A tyrosine on a strand, with an arginine two positions away on either side, marks this site on TagO, a type VI secretion system-associated protein from Pelagibacterium. The structures and binding changes described here are computed predictions, not experimental observations.

The target, possibly one domain of the protein: MANRWLAGLAVLGGLFGPMGPAAMAQAPSAERCAAIGPATERLQCYDSIFRSGVFTGGGAEGEAHGLWTSGVEISQIEGTELPFATLQSEQLIPSLQGGRAPARLTLLCVDGETVLQFGFAGSAMGTPTSNSAPLTLQYDRQPPRSQSVAISPDRQAIGFFDTGEARPVIDQLLETDRLYVRATPQSQRSVTVSFLMEGMAAALGPVREACGW

The starting minibinder: MIVTMEMDDGSIREVDLDKYNNDEYEIDAVYNPDTDEYLVMISSLDENGEAGELIASGWVSAEEYEQ

Structure prediction before any mutation:
Amino acid sequence: MANRWLAGLAVLGGLFGPMGPAAMAQAPSAERCAAIGPATERLQCYDSIFRSGVFTGGGAEGEAHGLWTSGVEISQIEGTELPFATLQSEQLIPSLQGGRAPARLTLLCVDGETVLQFGFAGSAMGTPTSNSAPLTLQYDRQPPRSQSVAISPDRQAIGFFDTGEARPVIDQLLETDRLYVRATPQSQRSVTVSFLMEGMAAALGPVREACGW
Amino acid sequence: MIVTMEMDDGSIREVDLDKYNNDEYEIDAVYNPDTDEYLVMISSLDENGEAGELIASGWVSAEEYEQ
Repeated sequence: MANRWLAGLAVLGGLFGPMGPAAMAQAPSAERCAAIGPATERLQCYDSIFRSGVFTGGGAEGEAHGLWTSGVEISQIEGTELPFATLQSEQLIPSLQGGRAPARLTLLCVDGETVLQFGFAGSAMGTPTSNSAPLTLQYDRQPPRSQSVAISPDRQAIGFFDTGEARPVIDQLLETDRLYVRATPQSQRSVTVSFLMEGMAAALGPVREACGW
Repeated sequence: MIVTMEMDDGSIREVDLDKYNNDEYEIDAVYNPDTDEYLVMISSLDENGEAGELIASGWVSAEEYEQ
């Protein structure tokens, strides 16, 4: 009865949604990045190598699926491909460069290996002497699951860096509406963010195709 | 405020968040706009004041949390 037209401003909570995101086996070298002419794309290439926590998938070349951006970034010089899918967190967190920026979930296909990693606005992860970092994942309303995970070579991302580790997480995420992620960037308080998974199945296309699953 | 939480041992407890508002713990919350709830997490802090292990998590309505 009156309930149909009383669905008033409950959606206003959604107005605070996300504001407002490499690893090939031969991760793109700095030399390949230097050959990219357009400055924005060159910067993104370098960021995928040296600032993996802020990788956004090569600027304007991705396709949107929900909040995901995915595609294949191609070097204009060598034709080397970097299949990707990437997603910003719904929240902003402190950024290494000052101000606030989202955390980022990124999937890649690197030399046939599927990678699933989390970046936290450029902050280093783990301690200077560790080769692993704690990560807590909560799928929707399931109990949170804490585990130690690997750290990227530049220490700006943590996660799952081969197909055997990444695929079970991907399979769970394909059944998940919202993922909650807690991690502790180096010398910071922990951060907890959420990712809205809508569109993941379509966004995975380039990574699935390249990695053969 | 009092939140029903799952503790790190798997038990369900009624937790008074005010008892964790001190230098030994960190309370974090993340909003879910679809359900109008907050996911609340409590973690221990180590001797250097850095976040340690997650000890509790639970859901609370936005109405209650924002009061």

Positions up to 67 below belong to the binder, and all higher ones to the target. Each candidate alters the parent sequence, the best design so far.

## Candidate 1: Val30Tyr

The binder's Val30, on strand 3, rests against that tyrosine, Tyr180, and against Thr192. Could Val30Tyr cost the binder some of its grip?

Yes, the predicted grip loosens greatly, and no reliable complex emerges. A tyrosine ring is probably too large for this spot.

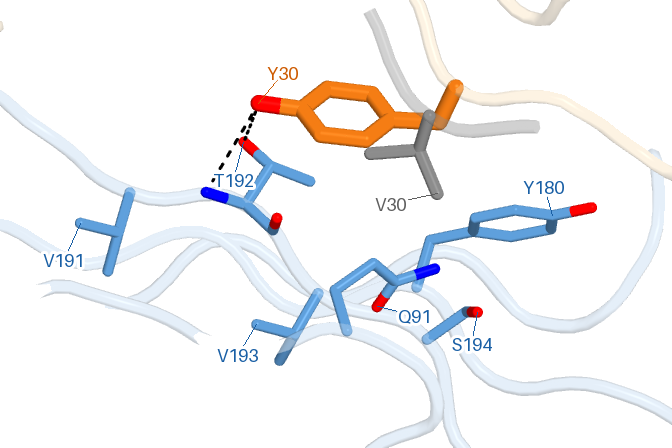
Val30Tyr near the target's Tyr180 and Thr192, with the old side chain gray, the new one orange and target residues blue. The close-ups each come from a single predicted structure, whose polar contacts are dashed; some don't hold up in repeat predictions, and the text doesn't count them.

## Candidate 2: Leu54Phe

Leu54, in a binder loop, leans on the target's Pro144. Is the Leu54Phe variant predicted to bind more strongly?

Yes, it appears to, and it becomes the parent sequence. Phe54 keeps Pro144 and also reaches Thr136 and Arg182, suggesting that a broad, flat ring covers this patch better. Elsewhere, Glu6 gains contact with Pro144, Met41 with Thr192, and Ala51 with Thr184.

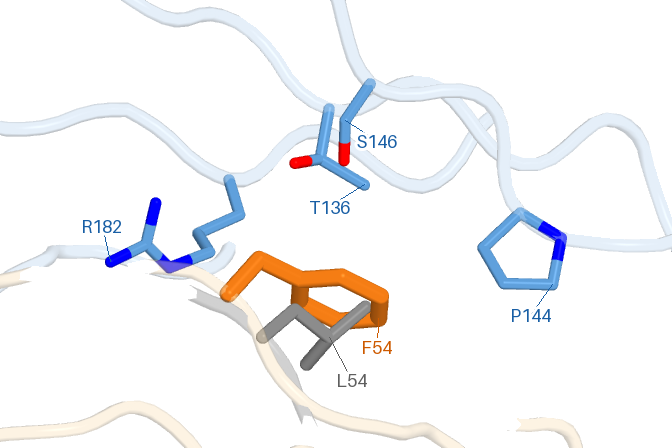
Leu54Phe with the target's Thr136, Pro144 and Arg182.

## Candidate 3: Glu53Trp

The neighboring Glu53 only grazes the target's Arg182. If the parent sequence acquires Glu53Trp, which way would binding move?

Far downward, the prediction says. Trp53 meets Pro134 and Ser148, and Asp28 gains a salt bridge to Arg182. However, Glu6 leaves Pro144, Met41 leaves Thr192, and Leu45 leaves Arg189. Accommodating the bulky ring may unsettle the wider interface.

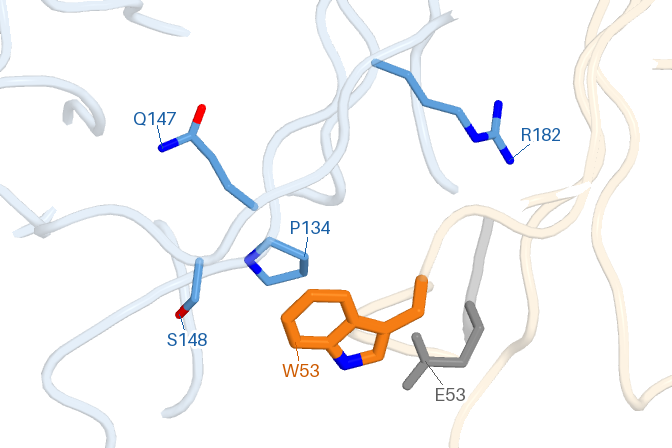
Glu53Trp with the target's Pro134, Ser148 and Arg182.

## Candidate 4: Trp59Tyr

Trp59, on strand 5, lies against the target's Arg141 and Tyr180. Is the Trp59Tyr variant a tighter or a looser binder than the parent sequence?

It is predicted to be much looser. Tyr59 keeps Arg141 and hydrogen-bonds to the backbone of Asp140, but loses Tyr180. Glu26 and Asp28 gain salt bridges, while Glu6, Met41 and Leu45 lose the same contacts as in candidate 3. Tryptophan's double ring seems better able to span both target residues.

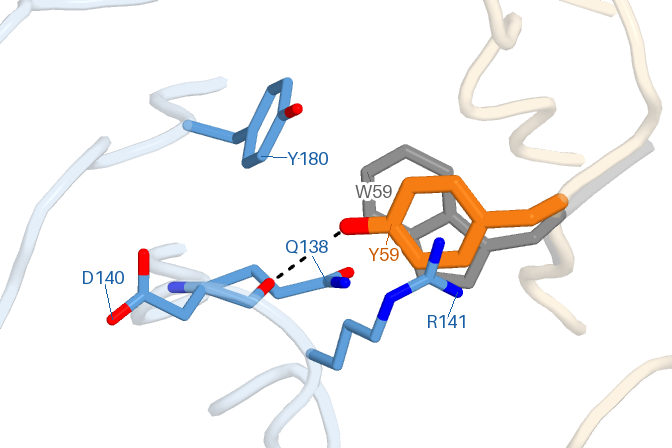
Trp59Tyr with the target's Asp140, Arg141 and Tyr180.

## Candidate 5: Glu37His

Glu37, on strand 4, forms a salt bridge with the target's Arg141. Does Glu37His make the binder stickier?

No, it is modelled as far less sticky. His37 hardly reaches Arg141, and those same contacts of Glu6, Met41 and Leu45 disappear. A mostly neutral histidine presumably cannot replace the attraction between opposite charges.

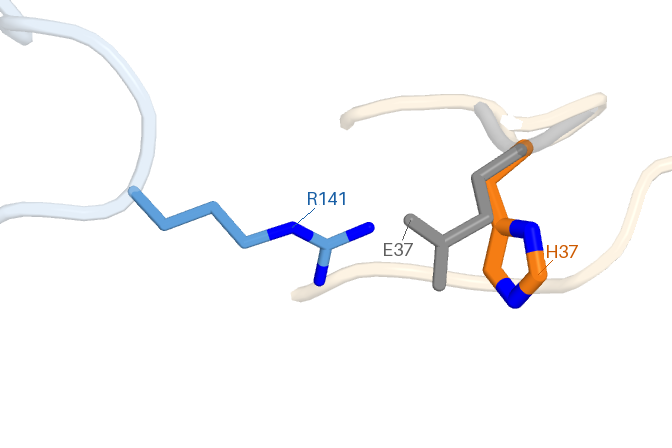
Glu37His beside the target's Arg141.

## Candidate 6: Ala51Val

Ala51 nestles against the target's Thr184, Arg189 and Ser190, and shares a backbone hydrogen bond with Gln188. Could Ala51Val weaken the binder's hold?

Yes, the computed hold weakens sharply. Val51 retains Thr184 and Ser190 but loses Gln188 and Arg189. Gly49 and Leu45 also let go of Arg189, and Glu6 of Pro144. A branched side chain probably keeps the two loops from approaching closely.

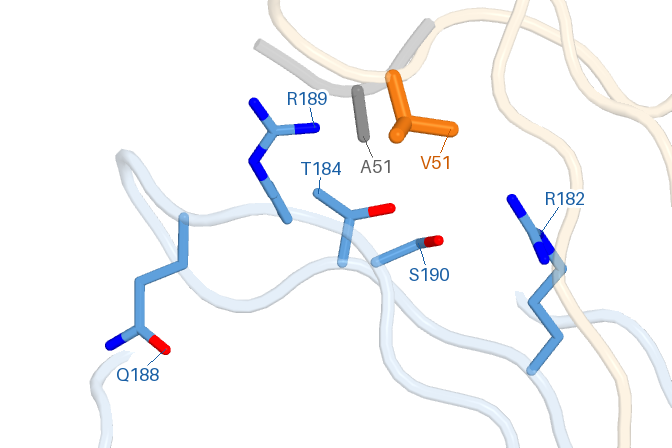
Ala51Val with the target's Thr184, Gln188, Arg189 and Ser190.

## Candidate 7: Glu26His

Glu26, on strand 3, lies along the target's Arg189 and hydrogen-bonds to both the side chain and backbone of Ser190. Is the Glu26His variant expected to bind more strongly?

No, it appears to bind much more weakly. His26 touches Ser190 without those bonds, and Ala51 comes away from Thr184, Gln188 and Arg189. The carboxylate likely helps seat this whole target loop.

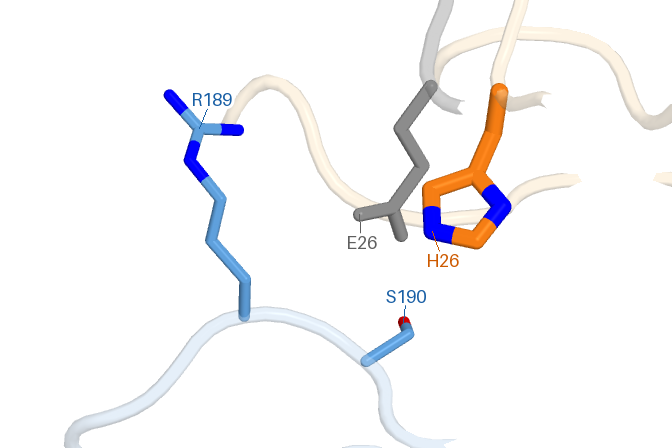
Glu26His with the target's Arg189 and Ser190.

## Candidate 8: Glu6Arg, Gly49Ser, Phe54Trp

Glu6 touches the target's Pro143 and Pro144, the Gly49 backbone bonds to Arg189, and Phe54 covers Thr136, Pro144 and Arg182. With all three changes, where would binding go?

Steeply downward, most likely, as the model cannot place the binder with confidence. Arg6 may be repelled by Arg141, Ser49 may strain its loop, or Trp54 may be too big; the causes cannot be separated.

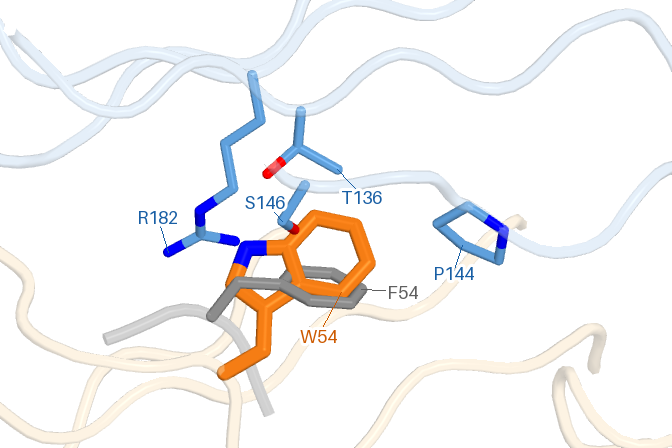
Phe54Trp with the target's Thr136, Pro144 and Arg182.

## Candidate 9: Phe54Asn

Here the ring over Thr136, Pro144 and Arg182 is replaced on its own. Is the Phe54Asn variant tighter or looser?

Far looser, by prediction. Asn54 only skims the patch. Met41 and Ser57 now touch Pro144, but Glu6 loses it, Met41 loses Thr192, and Leu45 loses Arg189. A small polar amide seems a poor substitute for a broad nonpolar face.

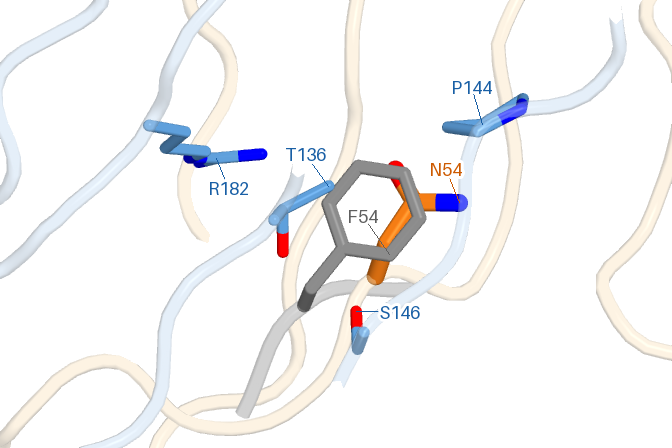
Phe54Asn with the target's Thr136, Pro144, Ser146 and Arg182.

## Candidate 10: Glu6Asp, Ala51His, Phe54Glu

Glu6 and Phe54 share the target's Pro144, while Ala51 fits against the loop around Arg189. Do these changes make the binder stickier?

No, the model makes it much less sticky. Asp6 forms a salt bridge with Arg141, but His51 trades its former partners for Arg182, and Glu54 scarcely meets Thr136 or Pro144. Hydrogen bonds from Gly52 to Arg182 and Ser57 to Gln138 vanish. Candidates 6 and 9 make positions 51 and 54 plausible causes, though neither is isolated here.

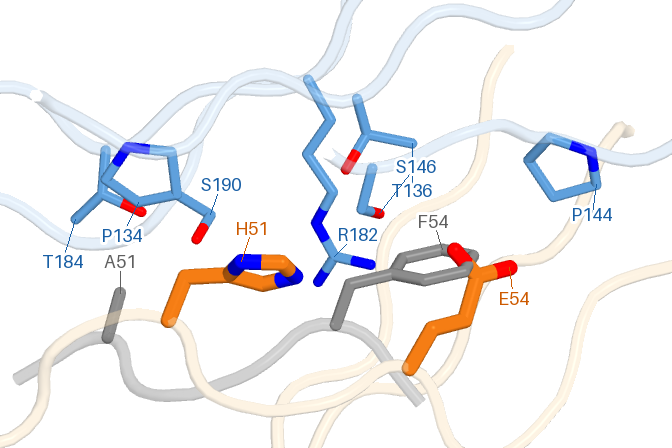
Ala51His and Phe54Glu with the target's Thr136, Pro144, Arg182 and Thr184.

## Candidate 11: Glu26Leu, Leu39Ile, Glu50Asp

Glu26 bonds to the target's Ser190, Leu39 rests on Gln138 and Tyr180, and Glu50 touches Ser187. Could these changes cost the binder some grip?

Yes, a great deal in the prediction, which yields no trustworthy arrangement. Leucine cannot make Glu26's hydrogen bonds, although the other two changes may also contribute.

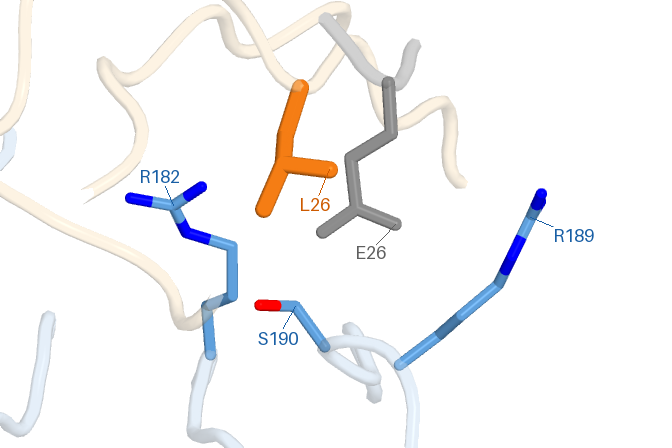
Glu26Leu with the target's Arg182, Arg189 and Ser190.

## Candidate 12: Glu37Arg

This change reverses the charge that pairs with the target's Arg141. Is the Glu37Arg variant predicted to bind more strongly?

No, far more weakly, and its placement is uncertain. Two arginines would repel each other. Together with Glu37His, this suggests that the position needs an acid.

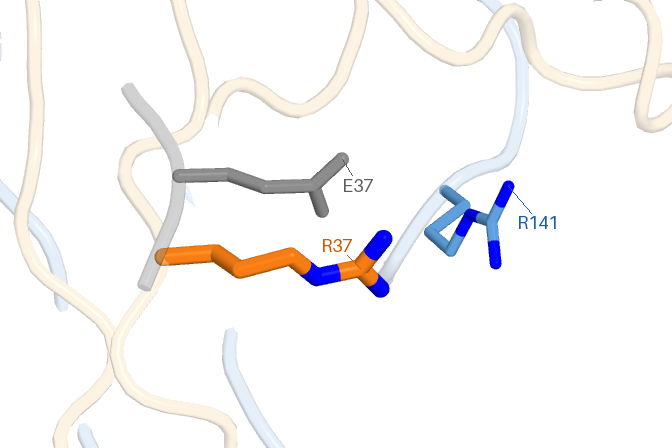
Glu37Arg beside the target's Arg141.

## Candidate 13: Glu26Met, Asp34Met, Ala51Asp

Glu26 and Ala51 hold the target's loop at Arg189 and Ser190. Asp34 forms a salt bridge with Arg178, though it also sits near the like-charged Asp177. Which way would these changes move binding?

Far downward, in the model. Met26 touches Arg189 and Ser190 without hydrogen bonds, Met34 just brushes Arg178, and Asp51 makes only faint contact with Thr184. Any of these losses could matter.

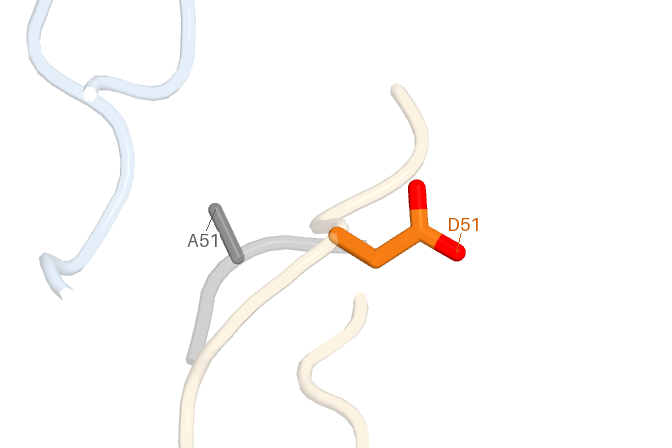
Ala51Asp, with the old binder laid onto the new pose and no target residue close enough to be drawn.

## Candidate 14: Asp28Glu, Leu39Gly, Ala51Leu

Asp28 hydrogen-bonds to the target's Thr192, Leu39 covers Gln138 and Tyr180, and Ala51 sits against Thr184, Arg189 and Ser190. Is this variant tighter or looser than the parent sequence?

It is computed to be much looser, with no dependable binding geometry. Glu28 may overreach, Gly39 may leave a hollow, and Leu51 may crowd the loop, but their shares are unknown.

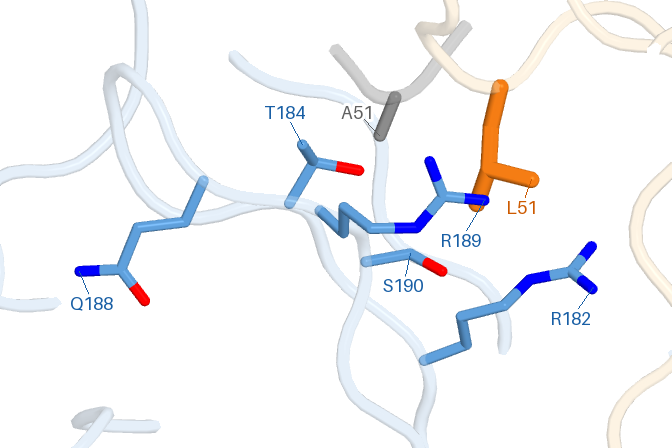
Ala51Leu with the target's Thr184, Gln188, Arg189 and Ser190.

## Candidate 15: Glu6Phe, Pro33Glu, Glu50Lys

Glu6, on strand 1, touches the target's Pro143 and Pro144. In the binder's loops, Pro33 touches Arg178 and Glu50 touches Ser187. Do these changes make the binder stickier?

Yes, it is predicted to be stickier, and all three enter the parent sequence. The binder shifts on the target. Phe6 lies against both prolines, Lys50 reaches Gln188 as well as Ser187, and Glu33 sits near the like-charged Glu90. Aromatic rings generally suit prolines, but no single change can be credited, and Glu33 may even be a cost.

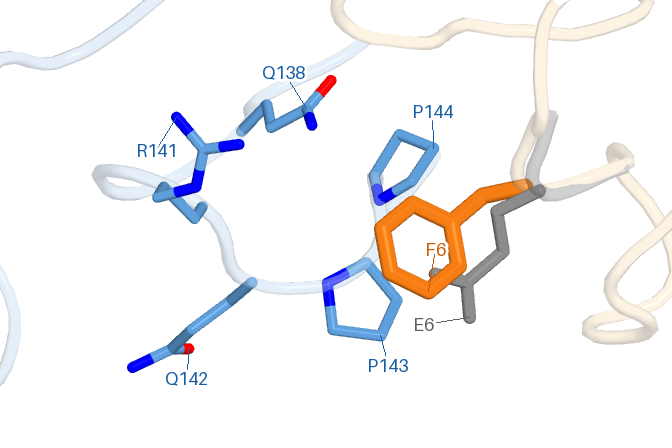
Glu6Phe with the target's Arg141, Pro143 and Pro144.

## Candidate 16: Phe54His

Phe54 still covers the target's Thr136, Pro144 and Arg182. Could Phe54His loosen the grip?

Yes, the modelled grip loosens greatly. His54 keeps only Pro144, and the binder moves. Glu26 gains a salt bridge to Arg189, but Met41 loses Thr192, Gly49 loses Arg189, and Lys50 loses Ser187. Histidine's ring is apparently too small or too polar here.

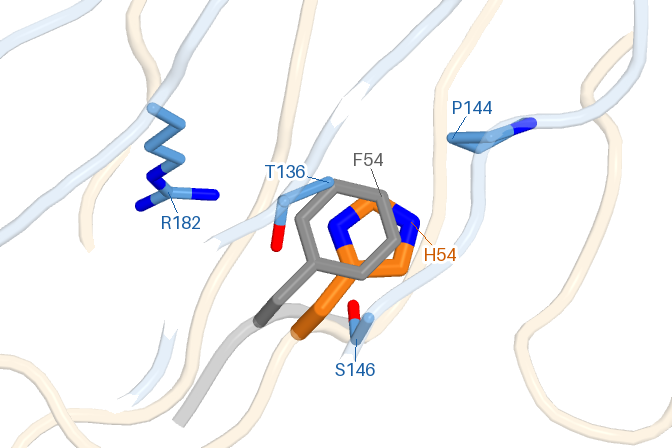
Phe54His with the target's Thr136, Pro144 and Arg182.

## Candidate 17: Phe6Gly, Glu33Lys, Glu37Pro

Phe6 covers the target's Pro143 and Pro144, Glu33 lies near Glu90, and Glu37 pairs with Arg141. Is this variant expected to bind more strongly?

No, it appears far weaker, and no credible complex forms in the model. Lys33 might relieve a repulsion, but Gly6 removes a ring, and Pro37 removes the acid and may distort its strand. The effects cannot be disentangled.

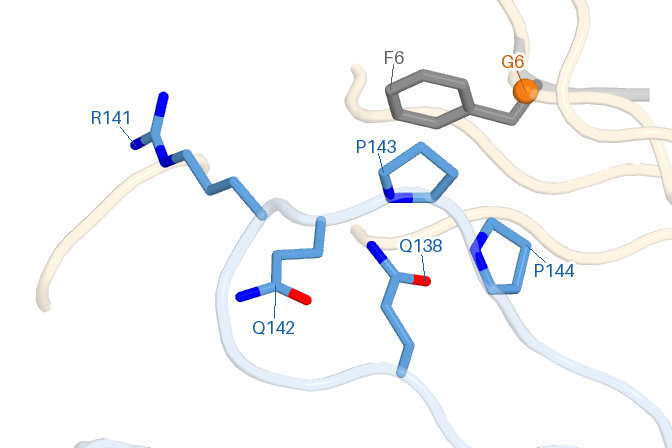
Phe6Gly with the target's Arg141, Pro143 and Pro144.

## What this target wants

Candidate 15 is the best design overall, carrying Glu6Phe, Pro33Glu, Glu50Lys and Leu54Phe. Its interface is modelled with confidence, and its predicted binding is far stronger than that of the starting design.

Its sequence: MIVTMFMDDGSIREVDLDKYNNDEYEIDAVYNEDTDEYLVMISSLDENGKAGEFIASGWVSAEEYEQ

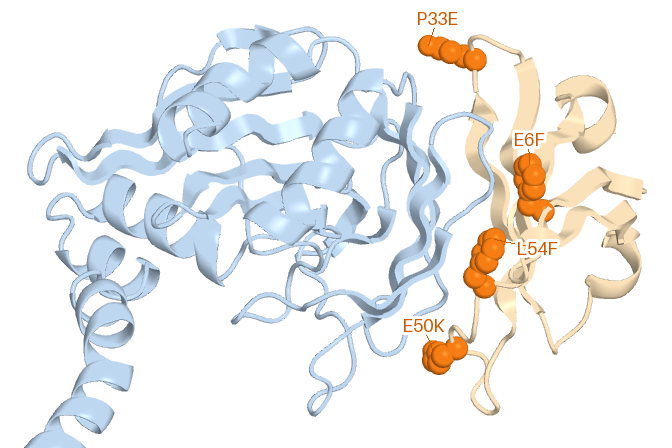
The whole final complex, with the target pale blue, the binder pale orange and side chains that differ from the start as orange spheres.

The predictions favor nonpolar side chains of well-matched size: phenylalanine at binder position 54 over the target's Thr136, Pro144 and Arg182, tryptophan at 59 across Arg141 and Tyr180, a compact valine at 30, and a small alanine at 51. They also favor glutamate at 37 for Arg141 and at 26 for Ser190.

Phe6 on the target's prolines and Lys50 on Ser187 and Gln188 are supported only as a group with Glu33. Asp28 on Thr192, Asp34 on Arg178 and Leu39 on Tyr180 look useful, but are never changed alone.

The predictions argue against added bulk at 30, 51 or 53, polar replacements at 54, a smaller ring at 59, and loss of the acid at 26 or 37. New salt bridges are no guarantee of progress, since several candidates gain them while losing close fit elsewhere and are predicted to bind far more weakly.